# Side-chain changes in an antibody Fv against competence protein C

An arginine on a β-strand of *Haemophilus influenzae* competence protein C lay at the centre of the site studied here, between stretches of backbone paired with the two chains of an antibody Fv.

Target sequence: MNKQIQRLAARNGLSQHLRWEMGQKPILHLQLTGHFEKTKTFLTALLANSSQLSVSRLQFIKPEDSPLQTEIIFQLDKETK

Starting design: VH: QVQLVQSGAEVKKPGSSVKVSCKASGGSIKSFNISWVRQAPGQGLEWMGWILLIFGVRNYAQKFQGRVIITADESSNTAYMELNSLKSEDTAVYYCAKAPIGTGPHVITLDPIRFDIWGQGTMVTVSS VL: DIVLTQTPLSLPVSLGDQASISCRSSQSLLDIDGNNVLHWYLQKPGQSPKLLIYKASNRASGVPDRFSGSGSGTDFTLKISRVEAEDLGVYFCSQSVSLIRITFGAGTKLELK

Co-folded model of the target and the binder:
């Protein structure tokens, strides 16, 4: 999962920082920095392929003099088949 | 005050597509999170996906991934839902609905999605 | 997906009665910010749904105070203190604890005896 996210971010020219919080449901904190249009492409692809993820937070931060920053918090859903 | 007005009822054959429109008034669609929700006759509600137009981000329910396309046109203040490869079980009333978004200085946050304004619904009937 | 189970499916009442509707979730609806992300809608016959309660207990704009919501985690209740004719219809609970997976309960029909 980390490698897939990192490859998708690199394909879109985005810096990324990811951090896991381990527990009963693992929580992934993802921060992206980069161009607005590339961030949109990344998010659309990521969300389309995230059958095991719940998105608990989606936040966009765009200060006047800075690139777009995007914060996403995921929880891994327990596989239920 | 914000209103969502949808296109009229449609009758379709299996295998075809339908595109339903949802025109907003009393606010700019750019500042909305717009969802599409359907309701088969005599049944409950089923969420299909949303669009957050200000960032051009779309998300679809897994059941509809690959068949649904949600779009919006800022200049006409209109959102659209296109459902492809129609089957008889797609017969339903289709609603567009608005969810609020959180805003602050230089920040937009997707608030937990709740539908505070609904369109009037569009009946789509799929029959041979 | 998170399954929401509503009980009862049909609730016959007389005008002026108190009514209580339950929504039980297959998973906790508590989000990372401490909100219970459970909402209630009313769909009157021939109409679109309308939001009544959001985040378990907050009344939407214009909703009379005879409507109240309570509960946390997996167990939620909508109460109507004195049923009026305009309150008749189908009540749905909905969750959006995940921003990308929104689900609804099957509904509870509030109808006259």
């Amino acid at each position: 999962m980390n490698k897939q996210i990192q490859r998708l971010a690199a394909r879109n020219g985005l810096s990324q920082h990811l951090r896991w919080e381990m527990g009963q449901k693992p929580i992934l904190h993802l921060q992206l920095t980069g161009h607005f249009e590339k961030t949109k492409t990344f998010l659309t692809a990521l969300l389309a392929n995230s059958s095991q993820l719940s998105v608990s937070r989606l936040q966009f931060i765009k200060p006047e003099d800075s690139p777009l920053q995007t914060e996403i918090i995921f929880q891994l859903d327990k596989e239920t088949k | 005050q914000v209103q969502l007005v949808q296109s009229g009822a449609e009758v379709k054959k299996p295998g075809s597509s339908v595109k339903v429109s949802c025109k907003a008034s009393g606010g700019s669609i750019k500042s909305f999170n717009i969802s599409w929700v359907r309701q088969a006759p005599g049944q409950g509600l089923e969420w299909m996906g949303w669009i957050l137009l200000i960032f051009g981000v779309r998300n679809y329910a897994q059941k509809f991934q690959g068949r649904v396309i949600i779009t919006a046109d800022e200049s006409s203040n209109t959102a659209y839902m296109e459902l492809n490869s129609l089957k008889s079980e797609d017969t339903a009333v289709y609603y567009c609905a608005k969810a609020p978004i959180g805003t602050g200085p230089h920040v937009i946050t997707l608030d937990p999605i709740r539908f505070d304004i609904w369109g009037q619904g569009t009946m789509v009937t799929v029959s041979s | 997906d998170i399954v929401l189970t509503q009980t009862p499916l049909s609730l016959p009442v007389s005008l002026g009665d108190q009514a209580s509707i339950s929504c039980r979730s297959s998973q906790s609806l508590l989000d990372i910010d401490g909100n219970n992300v459970l909402h209630w809608y009313l769909q009157k016959p021939g109409q679109s749904p309308k939001l009544l309660i959001y985040k378990a207990s907050n009344r939407a704009s214009g909703v009379p105070d005879r409507f109240s919501g309570s509960g946390s985690g997996t167990d939620f209740t909508l109460k109507i203190s004195r049923v009026e004719a305009e309150d008749l219809g189908v009540y749905f609970c909905s969750q959006s604890v995940s921003l990308i997976r929104i689900t609804f309960g099957a509904g509870t029909k509030l109808e006259l005896k």

All structures and binding outcomes were computed, not measured. Numbering is sequential along each chain. Binder residues are marked VH or VL, and unmarked residues belong to the target.

Initially, that arginine, R57, formed a salt bridge with VL D33. CDR-H3 made backbone hydrogen bonds with L58, F60 and K62, CDR-L3 paired with V55, and CDR-H2 covered F36, L43 and F60.

## 1. VH T109P + VL R101G

Modeling suggested that, upon VH T109P + VL R101G, the binder lost much of its affinity. VH T109 had hydrogen-bonded to Q59, while VL R101 had engaged D77 and the backbone of S51 and L53. The variant could not be placed reliably. Proline may have distorted the paired loop, or the arginine's bonds may have been missed.

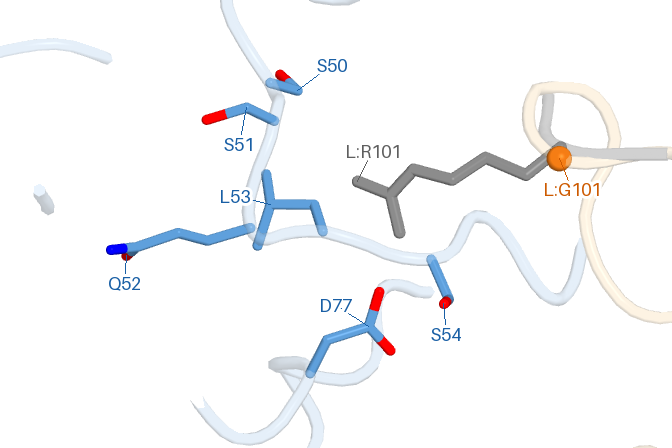
VL R101G, overlaid on the earlier pose near S51, L53 and D77, with the old side chain gray, the new orange and target residues blue. Dashes in these pictures mark polar contacts in a single prediction; some don't hold up in repeat predictions, and the text doesn't count them.

## 2. VH V57L + VL L99I

When introduced, VH V57L + VL L99I improved predicted binding, and the variant became the running best. The longer VH L57 reached L47 as well as L43, plausibly covering more of the hydrophobic helix face. VL I99 kept its pairing with V55 but left R57. Neither change was tested alone.

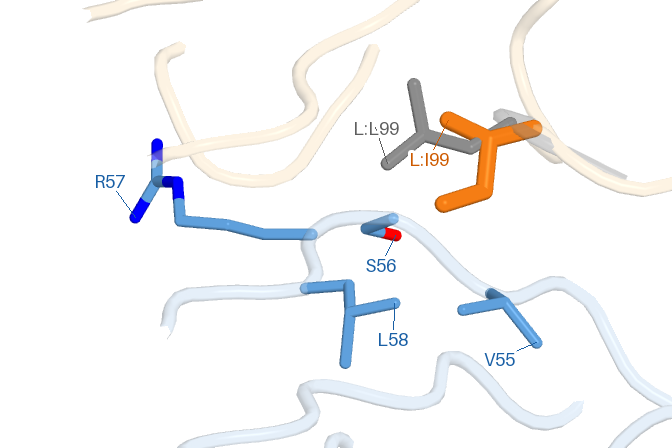
VL L99I beside V55, S56, R57 and L58.

## 3. VH F55I + VH I108V

Our calculations indicated that VH F55I + VH I108V was roughly neutral toward complex formation, so it was not kept. VH I55 held F36 and F60 but lost L68, and VH V108 retained only the backbone bond to F60. Smaller hydrophobic residues apparently sufficed.

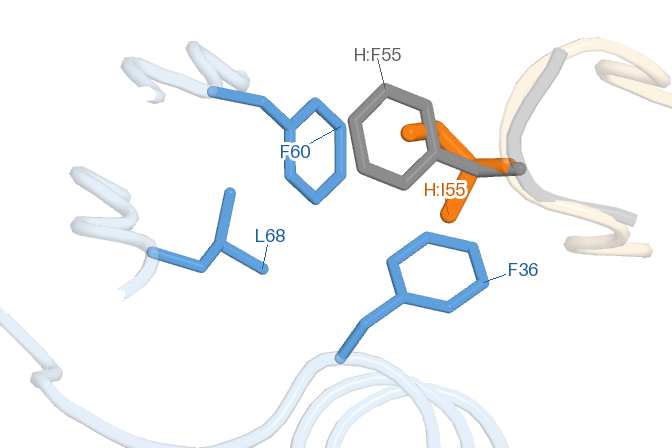
VH F55I with F36, F60 and L68.

## 4. VH G56Q + VL S98V

Upon VH G56Q + VL S98V, modelled affinity fell. VH Q56 gained a hydrogen bond to K40, but VL V98, lacking a hydroxyl, lost the serine's bond to the V55 backbone. That loss may have outweighed the gain.

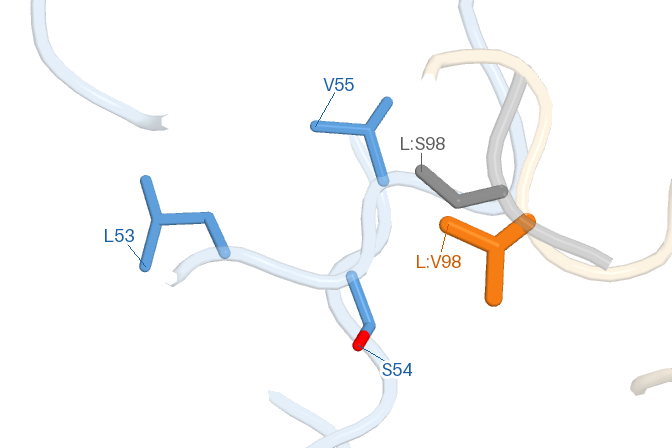
VL S98V near L53, S54 and V55.

## 5. VH I108V + VL I32F

Introducing VH I108V + VL I32F had little effect on predicted binding. The valine again gave up packing against F60. VL F32 added contact with R57 and exchanged packing against Q75 for a hydrogen bond from its own backbone, with no net benefit.

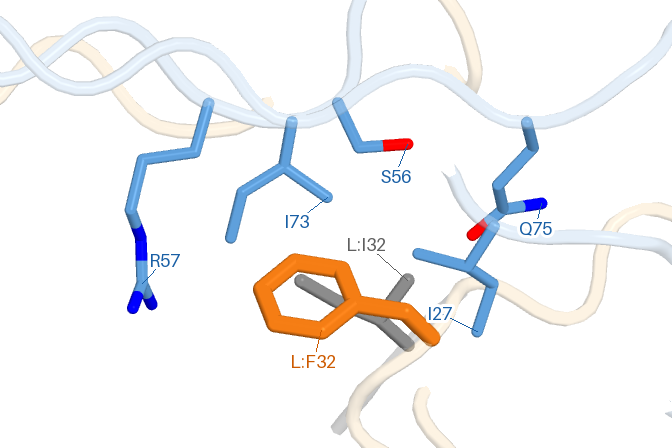
VL I32F among I27, S56, R57, I73 and Q75.

## 6. VH F55Y + VL I32F

Calculations indicated that VH F55Y + VL I32F disfavored complex formation. VL F32 sat much as in step 5, while VH Y55 kept F36 and F60 but lost L68. Losing L68 had been tolerated in step 3, so a hydroxyl in this nonpolar patch was a likelier cause, although VL R101 also lost its bond to S51.

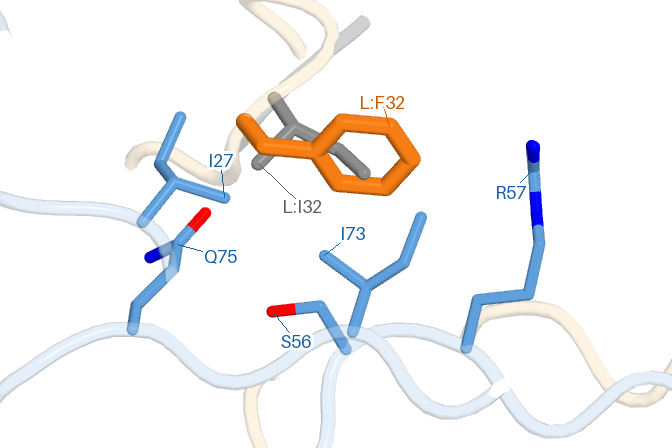
VL I32F with I27, R57, I73 and Q75.

## 7. VH G56D + VH I108V

Modeling suggested that, upon VH G56D + VH I108V, the binder retained its affinity. Like the glycine, VH D56 only grazed K40, despite its complementary charge. VH V108 kept its backbone bond to F60 without the packing.

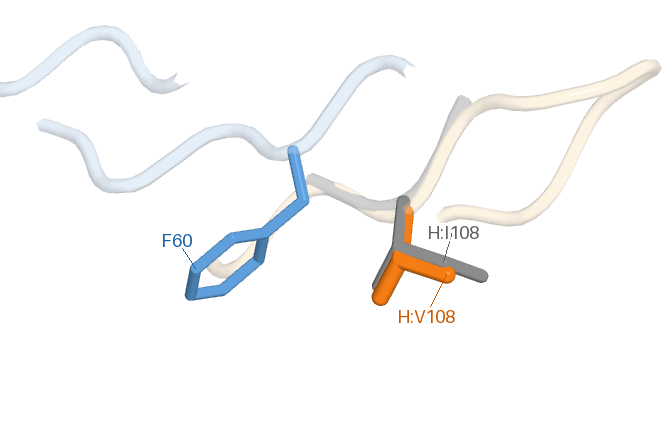
VH I108V beside F60.

## 8. VH R114F + VL V97L

Together, VH R114F + VL V97L left predicted binding about the same. Neither residue at VH 114 contacted the target steadily, and VL L97 merely brushed a wider area, now including K25 and S54. The added hydrophobic surface seemingly found little to bury against.

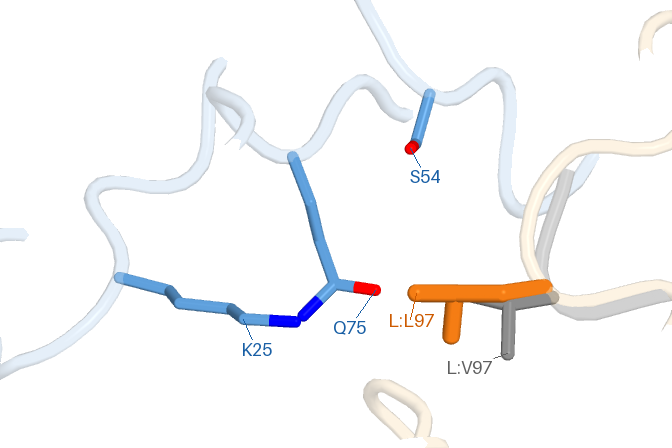
VL V97L near K25, S54 and Q75.

## 9. VH L52F + VL D31L

In our calculations, VH L52F + VL D31L strongly disfavored complex formation, and no dependable pose emerged. In the running best, VH L52 only skimmed F60 and VL D31 only skimmed Q75. Such light contacts did not explain so large a loss.

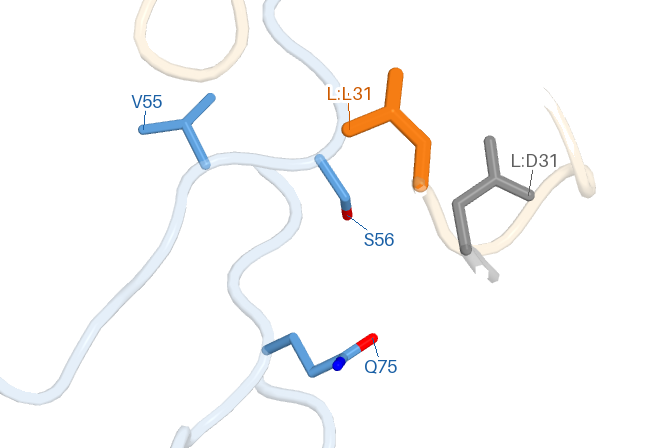
VL D31L near V55, S56 and Q75.

## 10. VH H106V + VL R101I

Upon VH H106V + VL R101I, modelled affinity dropped sharply and the binding mode became uncertain. VH H106 had bonded to K62 and rested against P63, and VL R101 had bonded to the backbone of S51 and L53. Neither new side chain could donate a hydrogen bond. As in step 1, removing the arginine was a plausible but unisolated cause.

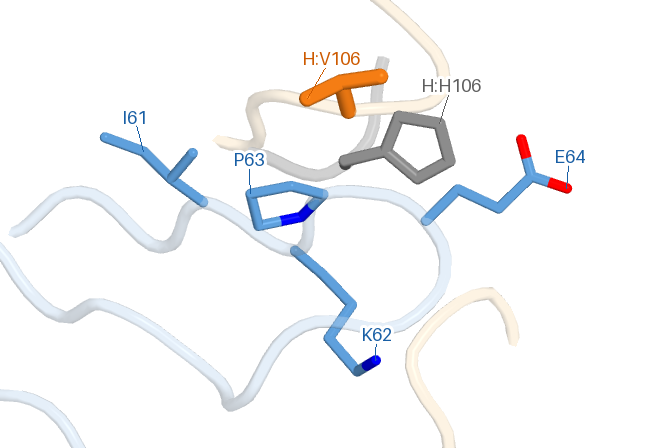
VH H106V beside I61, K62, P63 and E64.

## 11. VH L52I + VL S98Y

When introduced, VH L52I + VL S98Y greatly impaired predicted binding. VH I52 lost the faint contact with F60. VL Y98 reached Q75 and hydrogen-bonded to D77, but gave up the bond to the V55 backbone. This echoed step 4 and suggested a need for serine, although VH L52 had also been replaced in step 9.

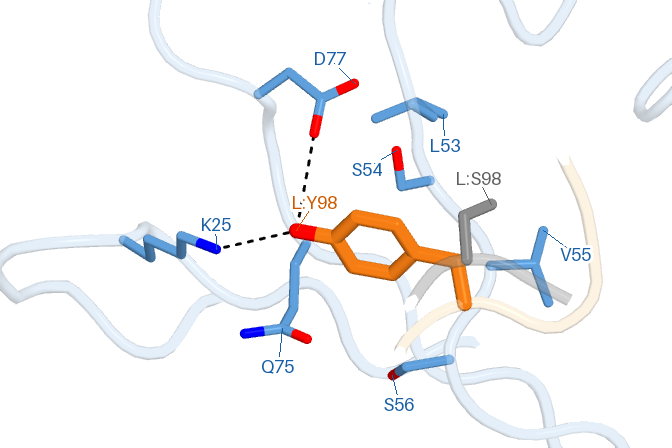
VL S98Y with S54, V55, Q75 and D77.

## 12. VH G56D + VH P112A

Our calculations indicated that VH G56D + VH P112A favored complex formation, and both changes entered the running best. VH D56 now formed a salt bridge with K40. VH A112, like the proline, scarcely met S56, but neighbouring VH D111 gained packing against R57. Since VH G56D had brought no gain in step 7, removing the proline may have let the loops settle differently.

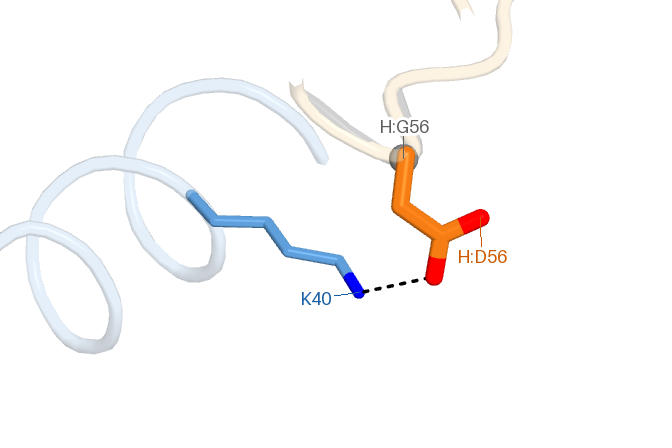
VH G56D beside K40.

## 13. VH I108V + VH D111E

Upon VH I108V + VH D111E, the binder retained its modelled affinity. VH V108 this time kept both its packing and its bond with F60. VH E111 preserved the salt bridge to R57, suggesting that either acid could reach.

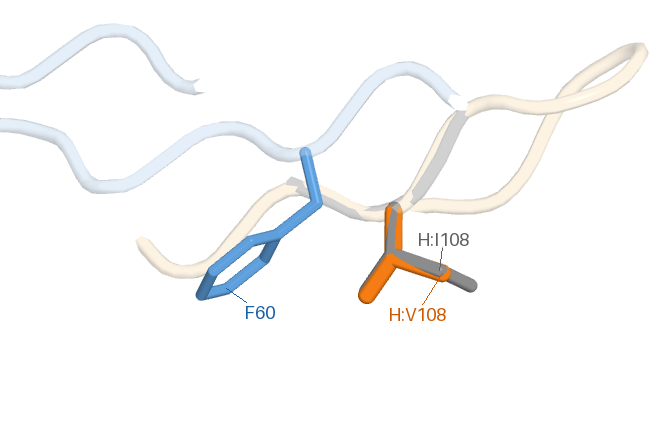
VH I108V next to F60.

## 14. VH H106Q + VL S28E

Introducing VH H106Q + VL S28E made little difference to predicted binding. VH Q106 lost the side-chain bond to K62 but kept the backbone pairing and the packing against K62 and P63. VL E28 still bonded to K25 through its own backbone, which required no particular side chain.

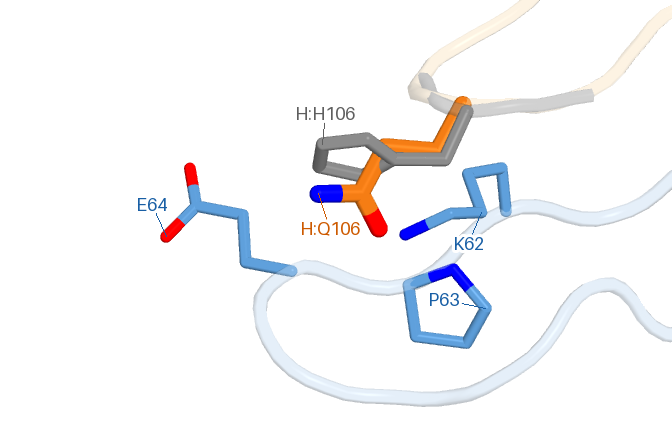
VH H106Q with K62, P63 and E64.

## 15. VL I32F + VL N58S

Calculations indicated that VL I32F + VL N58S was about neutral toward complex formation. The ring added S56 and R57 to the existing contacts with I27 and I73, again without evident benefit. VL 58 had no stable target contact before or after.

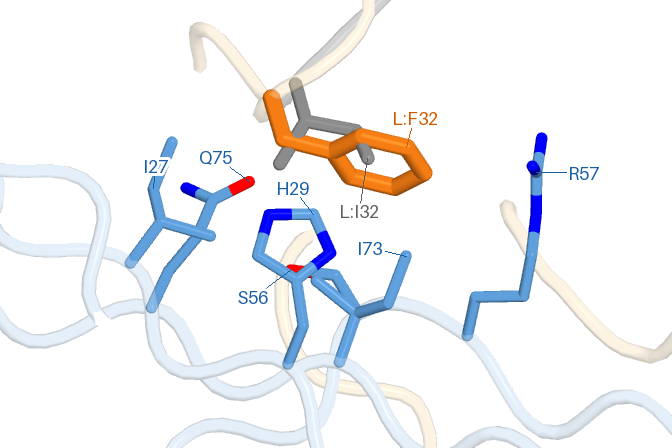
VL I32F among I27, S56, R57 and I73.

## 16. VH V107D + VL V97G

Modeling suggested that, upon VH V107D + VL V97G, affinity held steady. VH D107 stayed against I61 and traded packing for a hydrogen bond with Q59, a polar partner suited to aspartate. VL G97 shed only a marginal contact with Q75. Hydrogen bonds lost at VH H106 and VL I32 may have offset any gain.

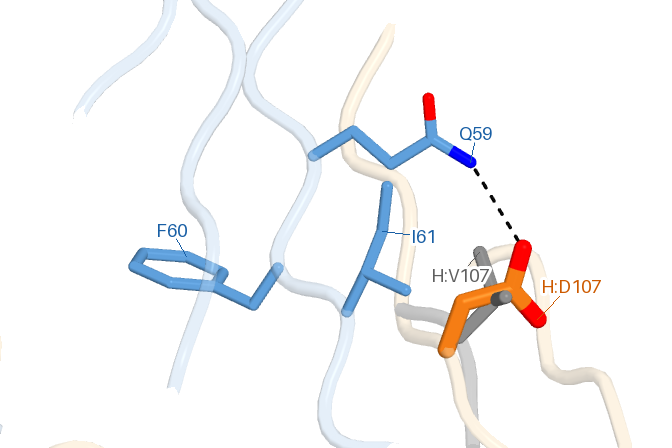
VH V107D beside Q59, F60 and I61.

## 17. VH D56G + VH H106Y

Together, VH D56G + VH H106Y had no appreciable effect on predicted binding. The K40 salt bridge disappeared, while VH F55 gained contacts with T39, K40 and L43. VH Y106 lost the side-chain bond to K62, kept the pairing and extended to E64. Either the new packing compensated or the bridge had contributed little.

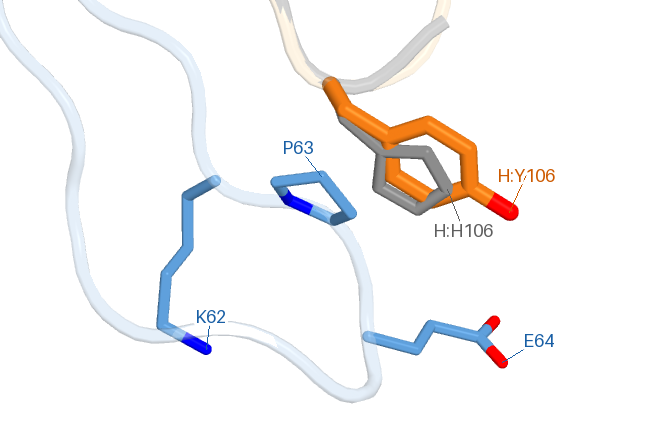
VH H106Y with K62, P63 and E64.

## 18. VH D111N + VL I32F

In our calculations, VH D111N + VL I32F was essentially neutral toward complex formation. VH N111 still lay against R57 without the salt bridge, and VL F32 added contacts with H29 and R57. The charge was perhaps dispensable because VL D33 also paired with R57.

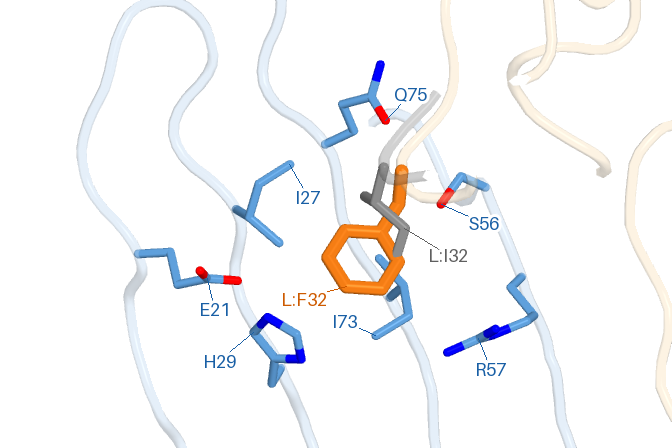
VL I32F near I27, H29, R57 and I73.

## What the predictions favored

The overall best came from step 12 and carried VH V57L + VH G56D + VH P112A + VL L99I. It was predicted to bind far better than the starting design, with a confidently modelled interface.

Final design: VH: QVQLVQSGAEVKKPGSSVKVSCKASGGSIKSFNISWVRQAPGQGLEWMGWILLIFDLRNYAQKFQGRVIITADESSNTAYMELNSLKSEDTAVYYCAKAPIGTGPHVITLDAIRFDIWGQGTMVTVSS VL: DIVLTQTPLSLPVSLGDQASISCRSSQSLLDIDGNNVLHWYLQKPGQSPKLLIYKASNRASGVPDRFSGSGSGTDFTLKISRVEAEDLGVYFCSQSVSIIRITFGAGTKLELK

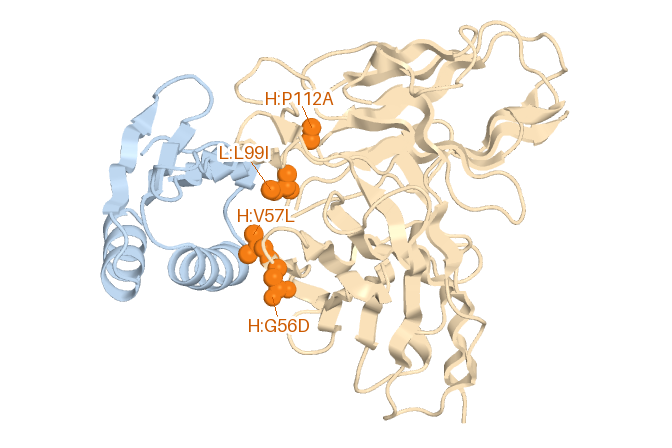
The final complex, with the target pale blue, the binder pale orange and side chains that differ from the start as orange spheres.

The predictions favored backbone pairing along the target strand, with VH 106, VH 108 and VH 110 facing K62, F60 and L58, and VL 99 facing V55. Moderate side-chain variation was tolerated where that pairing survived. They also favored nonpolar residues at VH 55 and VH 57 over F36, F60 and L43, and accepted isoleucine or phenylalanine at VL 32. Acids faced R57 and K40, although aspartate at VH 56 helped only alongside alanine at VH 112.

Because changes came in pairs, the cautions remained inferences. The predictions favored keeping VL S98 and VL R101, whose side chains bonded to the target backbone, along with VH L52 and VL D31. They argued against tyrosine at VH 55, valine at VH 106 and proline at VH 109.